# Designing a nanobody against a LysR-family regulator

The target was a regulatory helix-turn-helix protein of the LysR family from Acinetobacter bohemicus, possibly just one domain of it.

Target sequence: MQLNALRYFVMVATTGSFAATAKHFQVPPSSVSRFISGLEQEIGQQLFYRNTRSVRLTEIGENTMSKLGMYLILLISLTSRLQVRVLV

Starting nanobody, numbered sequentially along the chain: QVQLQESGGGLVQPGGSLRLSCAASGSIASYLNMGWYRQPPGKQREWVATIWSSGLLLYADSVKGRFAISRDNAKNTVYLQMNDLKPEDTAVYYCNAFRRGVRSWGQGTQVTVSS

This is the structural model for those sequences.
């Protein structure tokens, strides 16, 4: 559940579209919306504005995406080093 | 609002390579992300690749391992290296930039992959 919410958040933030995100993951648009709302409830902060027809990140949403991007880059770097050593 | 200009499109044989460039009229360092979309003939525009300001790179499944997005902040330019091109990669490719809830688009460059 939580893993898909992060994937959906990143892709909505990337594409600017819930529909494009739903198409990318081959899921209903309502699933994308529900998972992101669940993530917002879990962190106690809105990541997207609710009262607009266009997809807009809140300031918290922009900061979250920036920090998440840095975290994911670090994890990819560490995973590559670990994978090399663990595989042998 | 930034002006974006794509270049590098053309006609190429299957298996070939092209590098697209997207020159921005201003500093790209201030943008949250920049990316590439494409519109195949008779189809809706679809996402291809994005580079976030953090350096995070994201790709559509259909192009993973074949395409590489990069940027040069000094030249205010974003690149899309397209390798192992296939006929289904035929499309108009659009550059975009995202800042503060606003997404800017270029005019597009045609890529045609024909056997």

All structures and changes in binding described here were predicted, not measured.

## CDR2 and its neighbours

We began with S to R at position 53, in CDR2, and the design ranked higher. S53 had made no steady contact, whereas the longer arginine just reached target S66. That was a thin explanation for the gain, but this design became the parent.

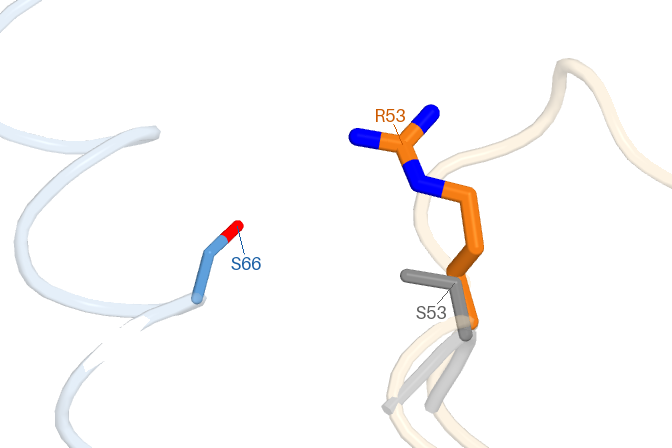
S to R at position 53 near target S66, with the old side chain gray, the new one orange and target residues blue. Here and below, any dashes link polar atoms that lie close in one sampled model; only those that persist from model to model count as bonds in the text.

Next door, W to Y at position 52 was predicted to diminish binding. The tryptophan had rested against target A13, T14 and M65. Tyrosine kept the M65 contact and a hydrogen bond to T14, but gave up the other packing. Binder R53 gained a hydrogen bond to target S66, while binder L32 left target E62. In this setting, the smaller ring may have covered too little surface.

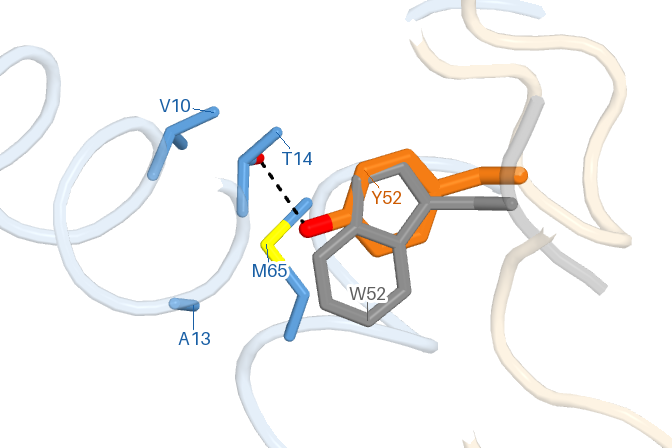
W to Y at position 52, with target V10, A13, T14 and M65.

With N to L at position 33, in CDR1, predicted affinity fell sharply. The asparagine had only grazed target A13 and T14, yet the mutant could not be placed on the target with confidence. Such light contacts did not explain the loss.

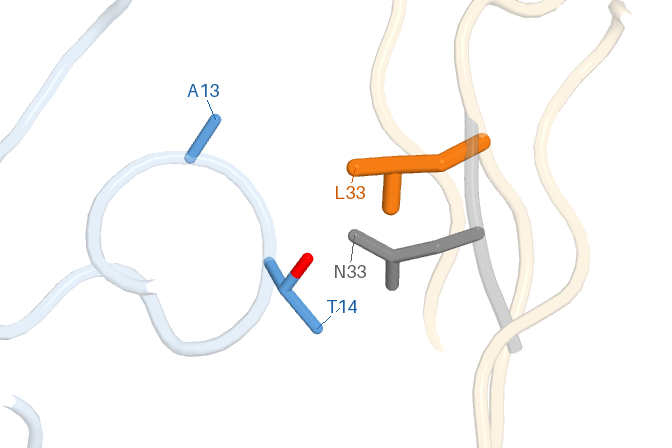
N to L at position 33, with target A13 and T14.

In CDR3, R to M at position 103 ranked far lower. The arginine had lain against target T15 and hydrogen-bonded to the backbone of T14 and T15, at the end of a helix. Methionine cannot donate such bonds, which may be why no reliable pose emerged.

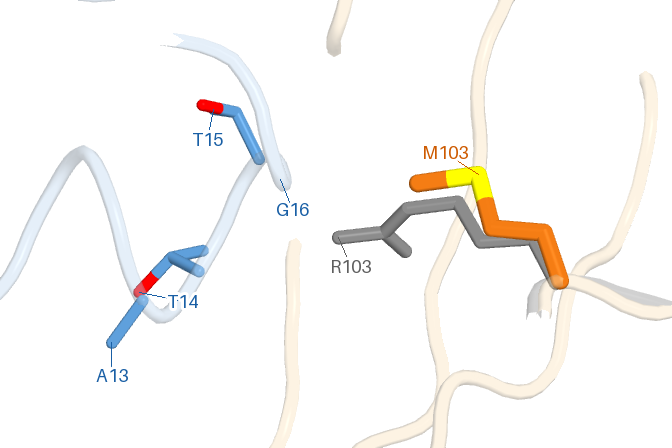
R to M at position 103, with target A13 through G16.

G to W at position 101, also in CDR3, was expected to hurt. The glycine had skimmed the target's S54, V55 and R56, and with tryptophan the binding mode became uncertain. Perhaps the loop needed glycine's flexibility or its small size.

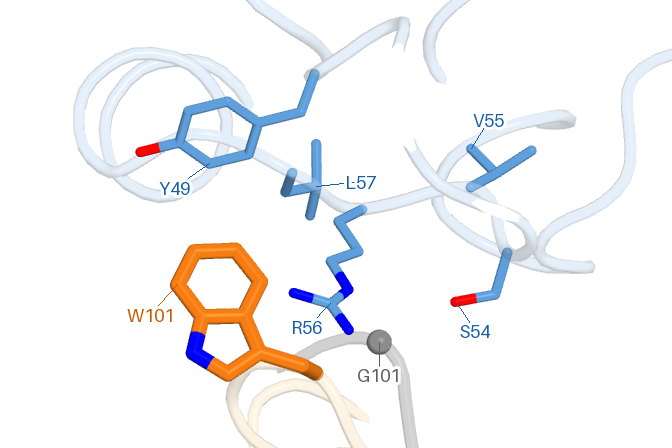
G to W at position 101, with target Y49 and S54 through L57.

Back in CDR2, S to L at position 54 was predicted to diminish binding greatly. The serine had sat against target G69, where the absence of a side chain lets a partner come very close to the helix. Leucine gave no dependable pose, plausibly for lack of room.

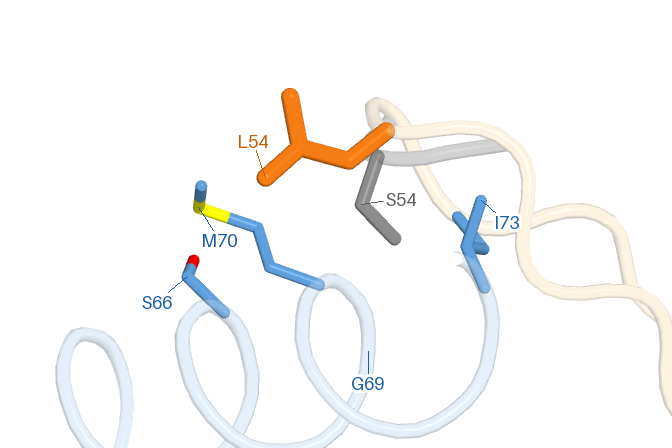
S to L at position 54, with target S66, G69, M70 and I73.

The next step combined W to Y at position 52, R to K at position 53 and S to N at position 54, and it ranked far lower. It altered the binder's contacts from target A13 and T14 across to M65, S66 and G69, and left no convincing complex. No single mutation could be blamed.

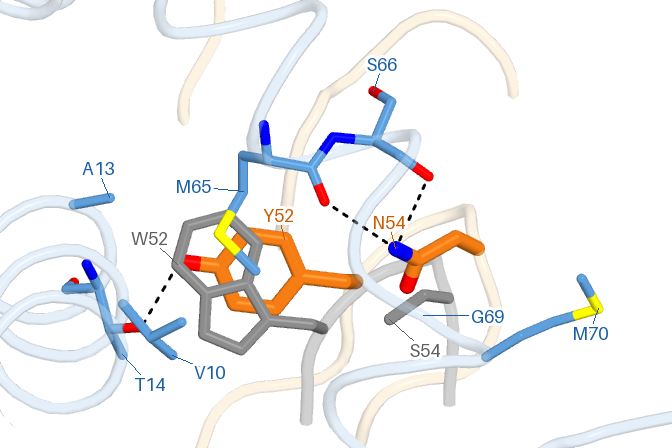
W to Y at position 52 and S to N at position 54, with target residues including T14, M65 and G69.

## CDR3 and the target loop around L57

When we changed F to Y at position 98, predicted affinity rose sharply. The phenylalanine had only brushed target A13 and V55. Tyrosine added a hydroxyl to the same ring, and it hydrogen-bonded to the backbone of target L57. Loops often leave backbone groups free to pair, so this probably supplied an anchor for very little extra bulk. The new parent carried R53 and Y98.

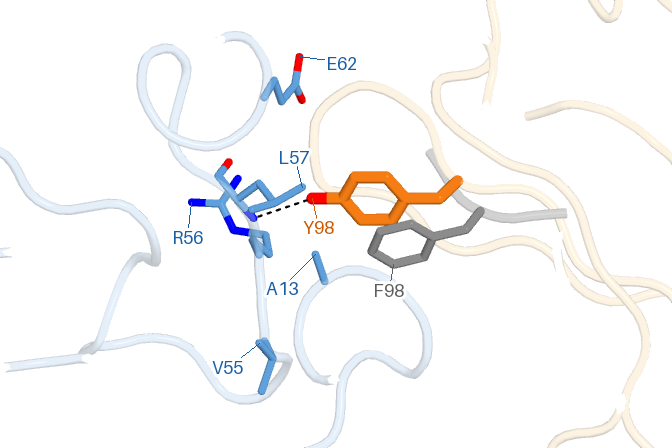
F to Y at position 98, with target A13, V55, R56, L57 and E62.

## CDR1 and the contacts along the target helices

A to S at position 29, in CDR1, left the ranking essentially unchanged. Neither residue made lasting contact with the target, and the parent kept its alanine.

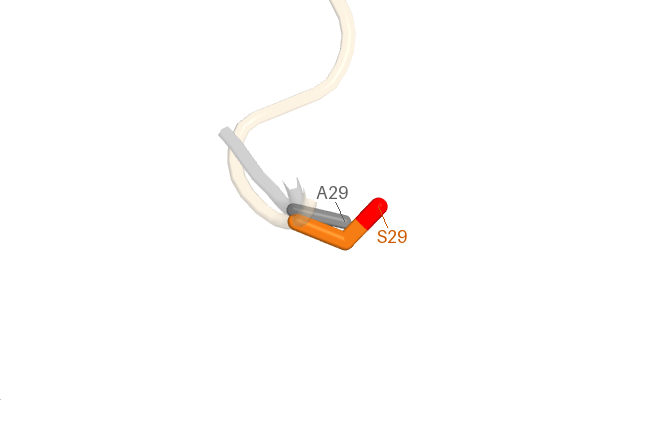
A to S at position 29, with no target residue close enough to draw.

Together, L to F at position 32, S to W at position 54 and R to K at position 103 were expected to hurt badly. F32 lay against target E62, as leucine had. W54 traded target G69 for M65, S66, M70 and I73, and K103 hydrogen-bonded to the backbone of target T15. The broader contact did not make a better design, though the three effects could not be separated.

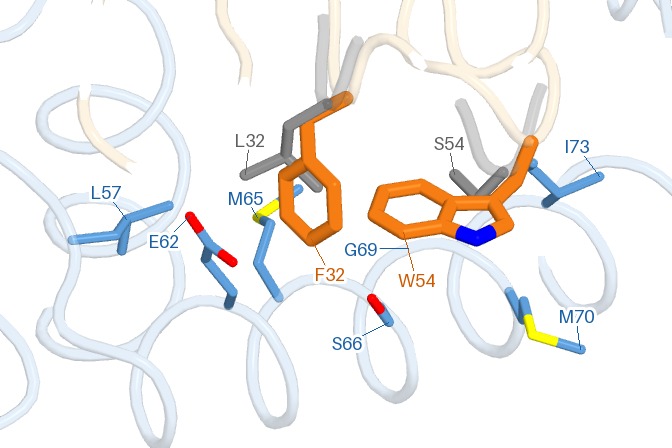
L to F at position 32 and S to W at position 54, with target residues including E62, M65, G69 and I73.

Predicted affinity fell steeply with Y to D at position 31. Neither side chain touched the target steadily. Elsewhere, the backbone of binder R100 gained a hydrogen bond to target E62, and binder L32 lost its packing there. This suggested an indirect effect through the loops, without accounting for its size.

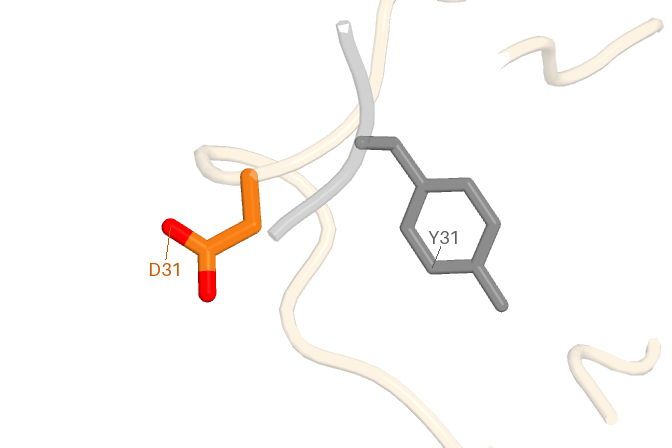
Y to D at position 31, with no target residue close enough to draw.

On its own, R to K at position 103 ranked lower. In this parent the arginine only lightly touched target A13 through G16, while lysine hydrogen-bonded to the T15 backbone, so the contacts did not explain the result. Arginine's broad, flat tip may suit a helix end better than either lysine or methionine.

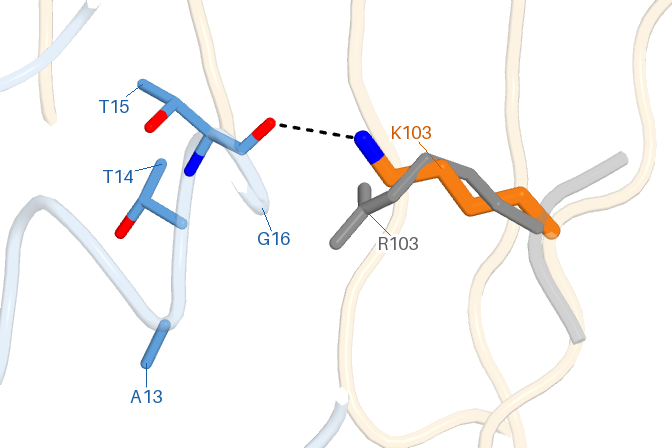
R to K at position 103, with target A13 through G16.

T to L at position 50, in CDR2, was predicted to diminish binding severely. Both residues pressed against target T14. With no change of partner to point to, we could only infer that the larger leucine fitted this spot less well.

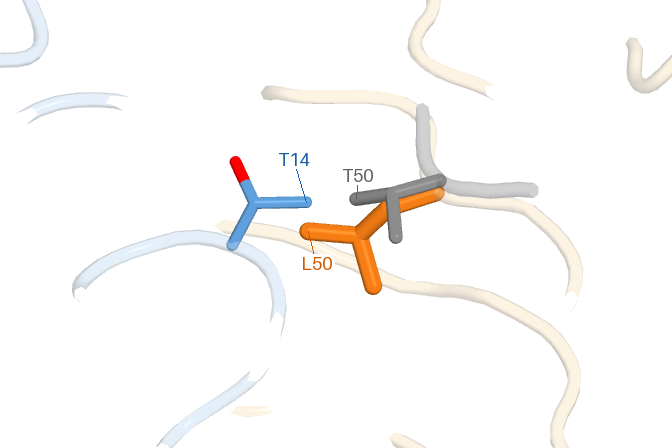
T to L at position 50, with target T14.

L to W at position 32, Y to R at position 98 and G to F at position 101 together ranked far lower, with no trustworthy pose. The step removed the hydroxyl that had bonded to target L57 and added large rings near target E62 and R56. Any of these could have contributed.

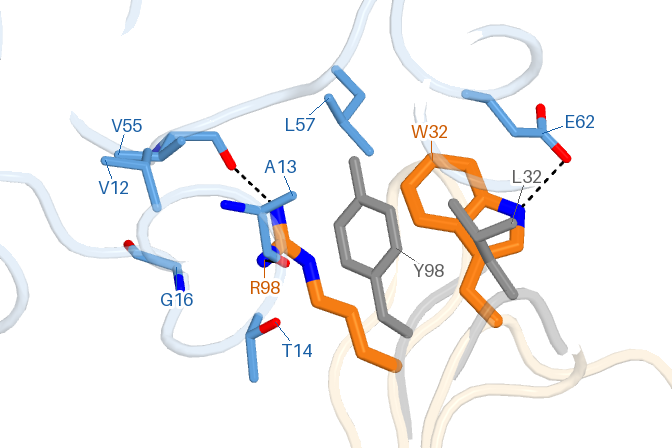
L to W at position 32 and Y to R at position 98, with target residues including V55, L57 and E62.

With L to H at position 32, predicted affinity fell. Histidine kept the packing against target E62 and added a hydrogen bond to it. However, the binder's framework residue Y37 lost its bond to the target T15 backbone, so the local gain may have cost some fit elsewhere.

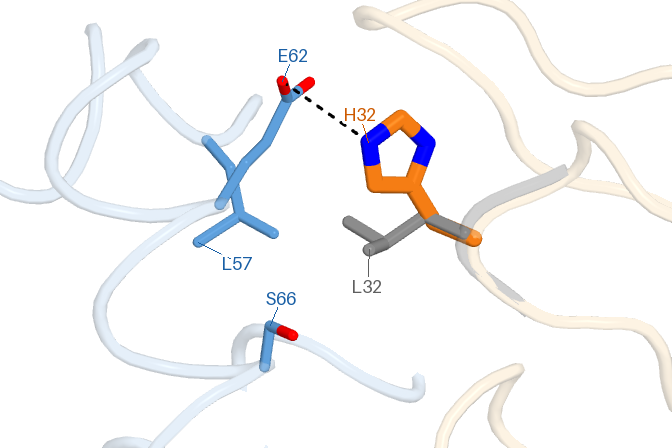
L to H at position 32, with target L57, E62 and S66.

We then combined Y to D at position 31, N to L at position 33 and W to Y at position 52, and this was predicted to boost binding. D31 stayed clear of the target, and L33 grazed target A13 and T14. Y52 gave up tryptophan's packing on target A13, but kept T14 and M65 and hydrogen-bonded to both the side chain and backbone of T14.

The rest of the interface shifted too. Binder R53 bonded to target S66, Y98 settled against target L57, and R103 against target G16. Meanwhile, binder L32, Y37 and L58 lost their contacts with target E62, T15 and T14, respectively.

Each of these mutations had ranked lower alone, although those at 33 and 52 had been tested before Y98 was present. Their effects evidently depended on context, and none could take the credit. All three passed into the new parent.

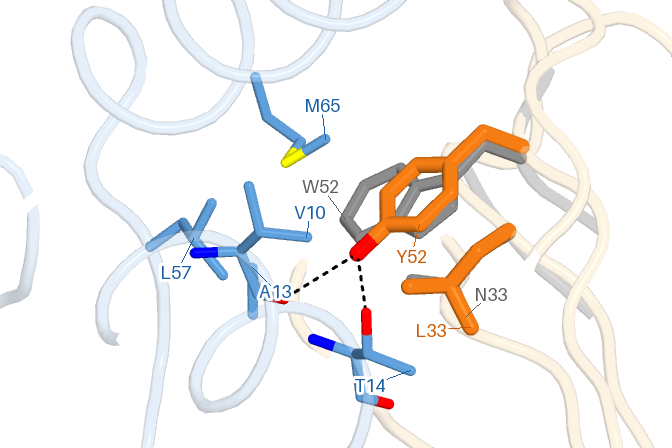
N to L at position 33 and W to Y at position 52, with target V10, A13, T14, L57 and M65.

L to T at position 33, L to Q at position 56 and G to W at position 101 jointly ranked far lower, and the pose became uncertain. Binder L56, in CDR2, had covered target G69, L72 and I73, a nonpolar patch that glutamine would probably suit poorly. But W101 had already been unfavorable alone, and position 33 changed too, so the cause remained open.

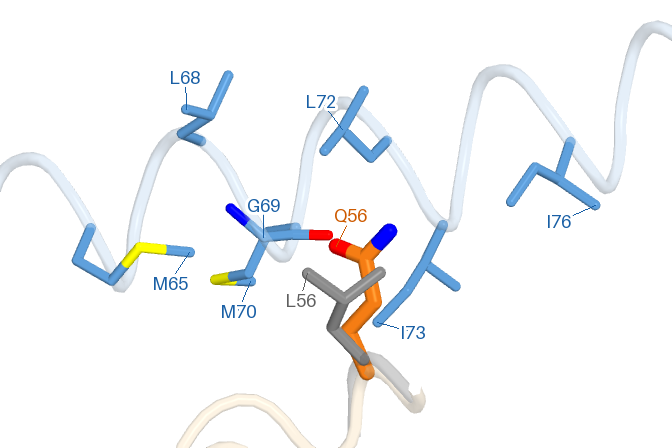
L to Q at position 56, laid onto the parent's pose, with target residues including G69, L72 and I73.

## The interface as a whole

The best design carried D31, L33, Y52, R53 and Y98. It ranked far higher than the starting nanobody, and its interface was predicted with confidence.

Final sequence: QVQLQESGGGLVQPGGSLRLSCAASGSIASDLLMGWYRQPPGKQREWVATIYRSGLLLYADSVKGRFAISRDNAKNTVYLQMNDLKPEDTAVYYCNAYRRGVRSWGQGTQVTVSS

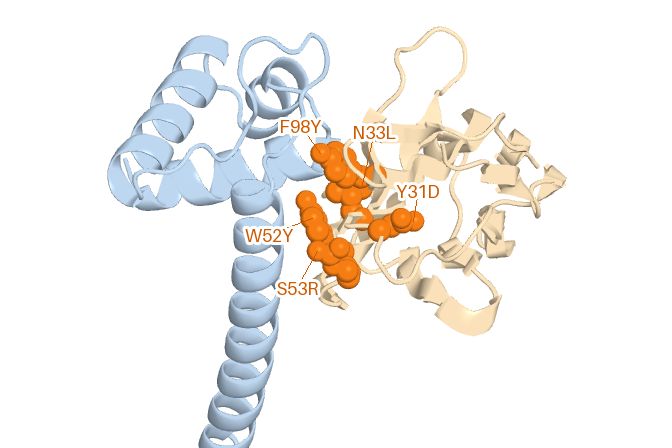
The final complex, with the target pale blue, the binder pale orange and side chains that differ from the start as orange spheres.

The predictions favored a binder that surrounded the helix end at target T14. Framework W47, which was never varied, covered target M11, T14, T15 and H24. Beside it, the preferred residues were a compact threonine at position 50, an aromatic hydrogen-bond donor at 52, and arginine at 103 to meet the target backbone. Tyrosine won at 52 only in the company of D31, L33 and Y98.

Along the target's other helix, the predictions favored arginine at 53 reaching S66, a small serine at 54 against G69, and a nonpolar leucine at 56 over L72 and I73, although 56 was never tested alone. The clearest single gain came from tyrosine at 98, bonding to the target L57 backbone.

The predictions argued against enlarging binder positions 50, 54 and 101, and against replacing L32, Y98 or R103. They also cautioned against choosing a mutation just because it added a contact, since several such designs ranked lower.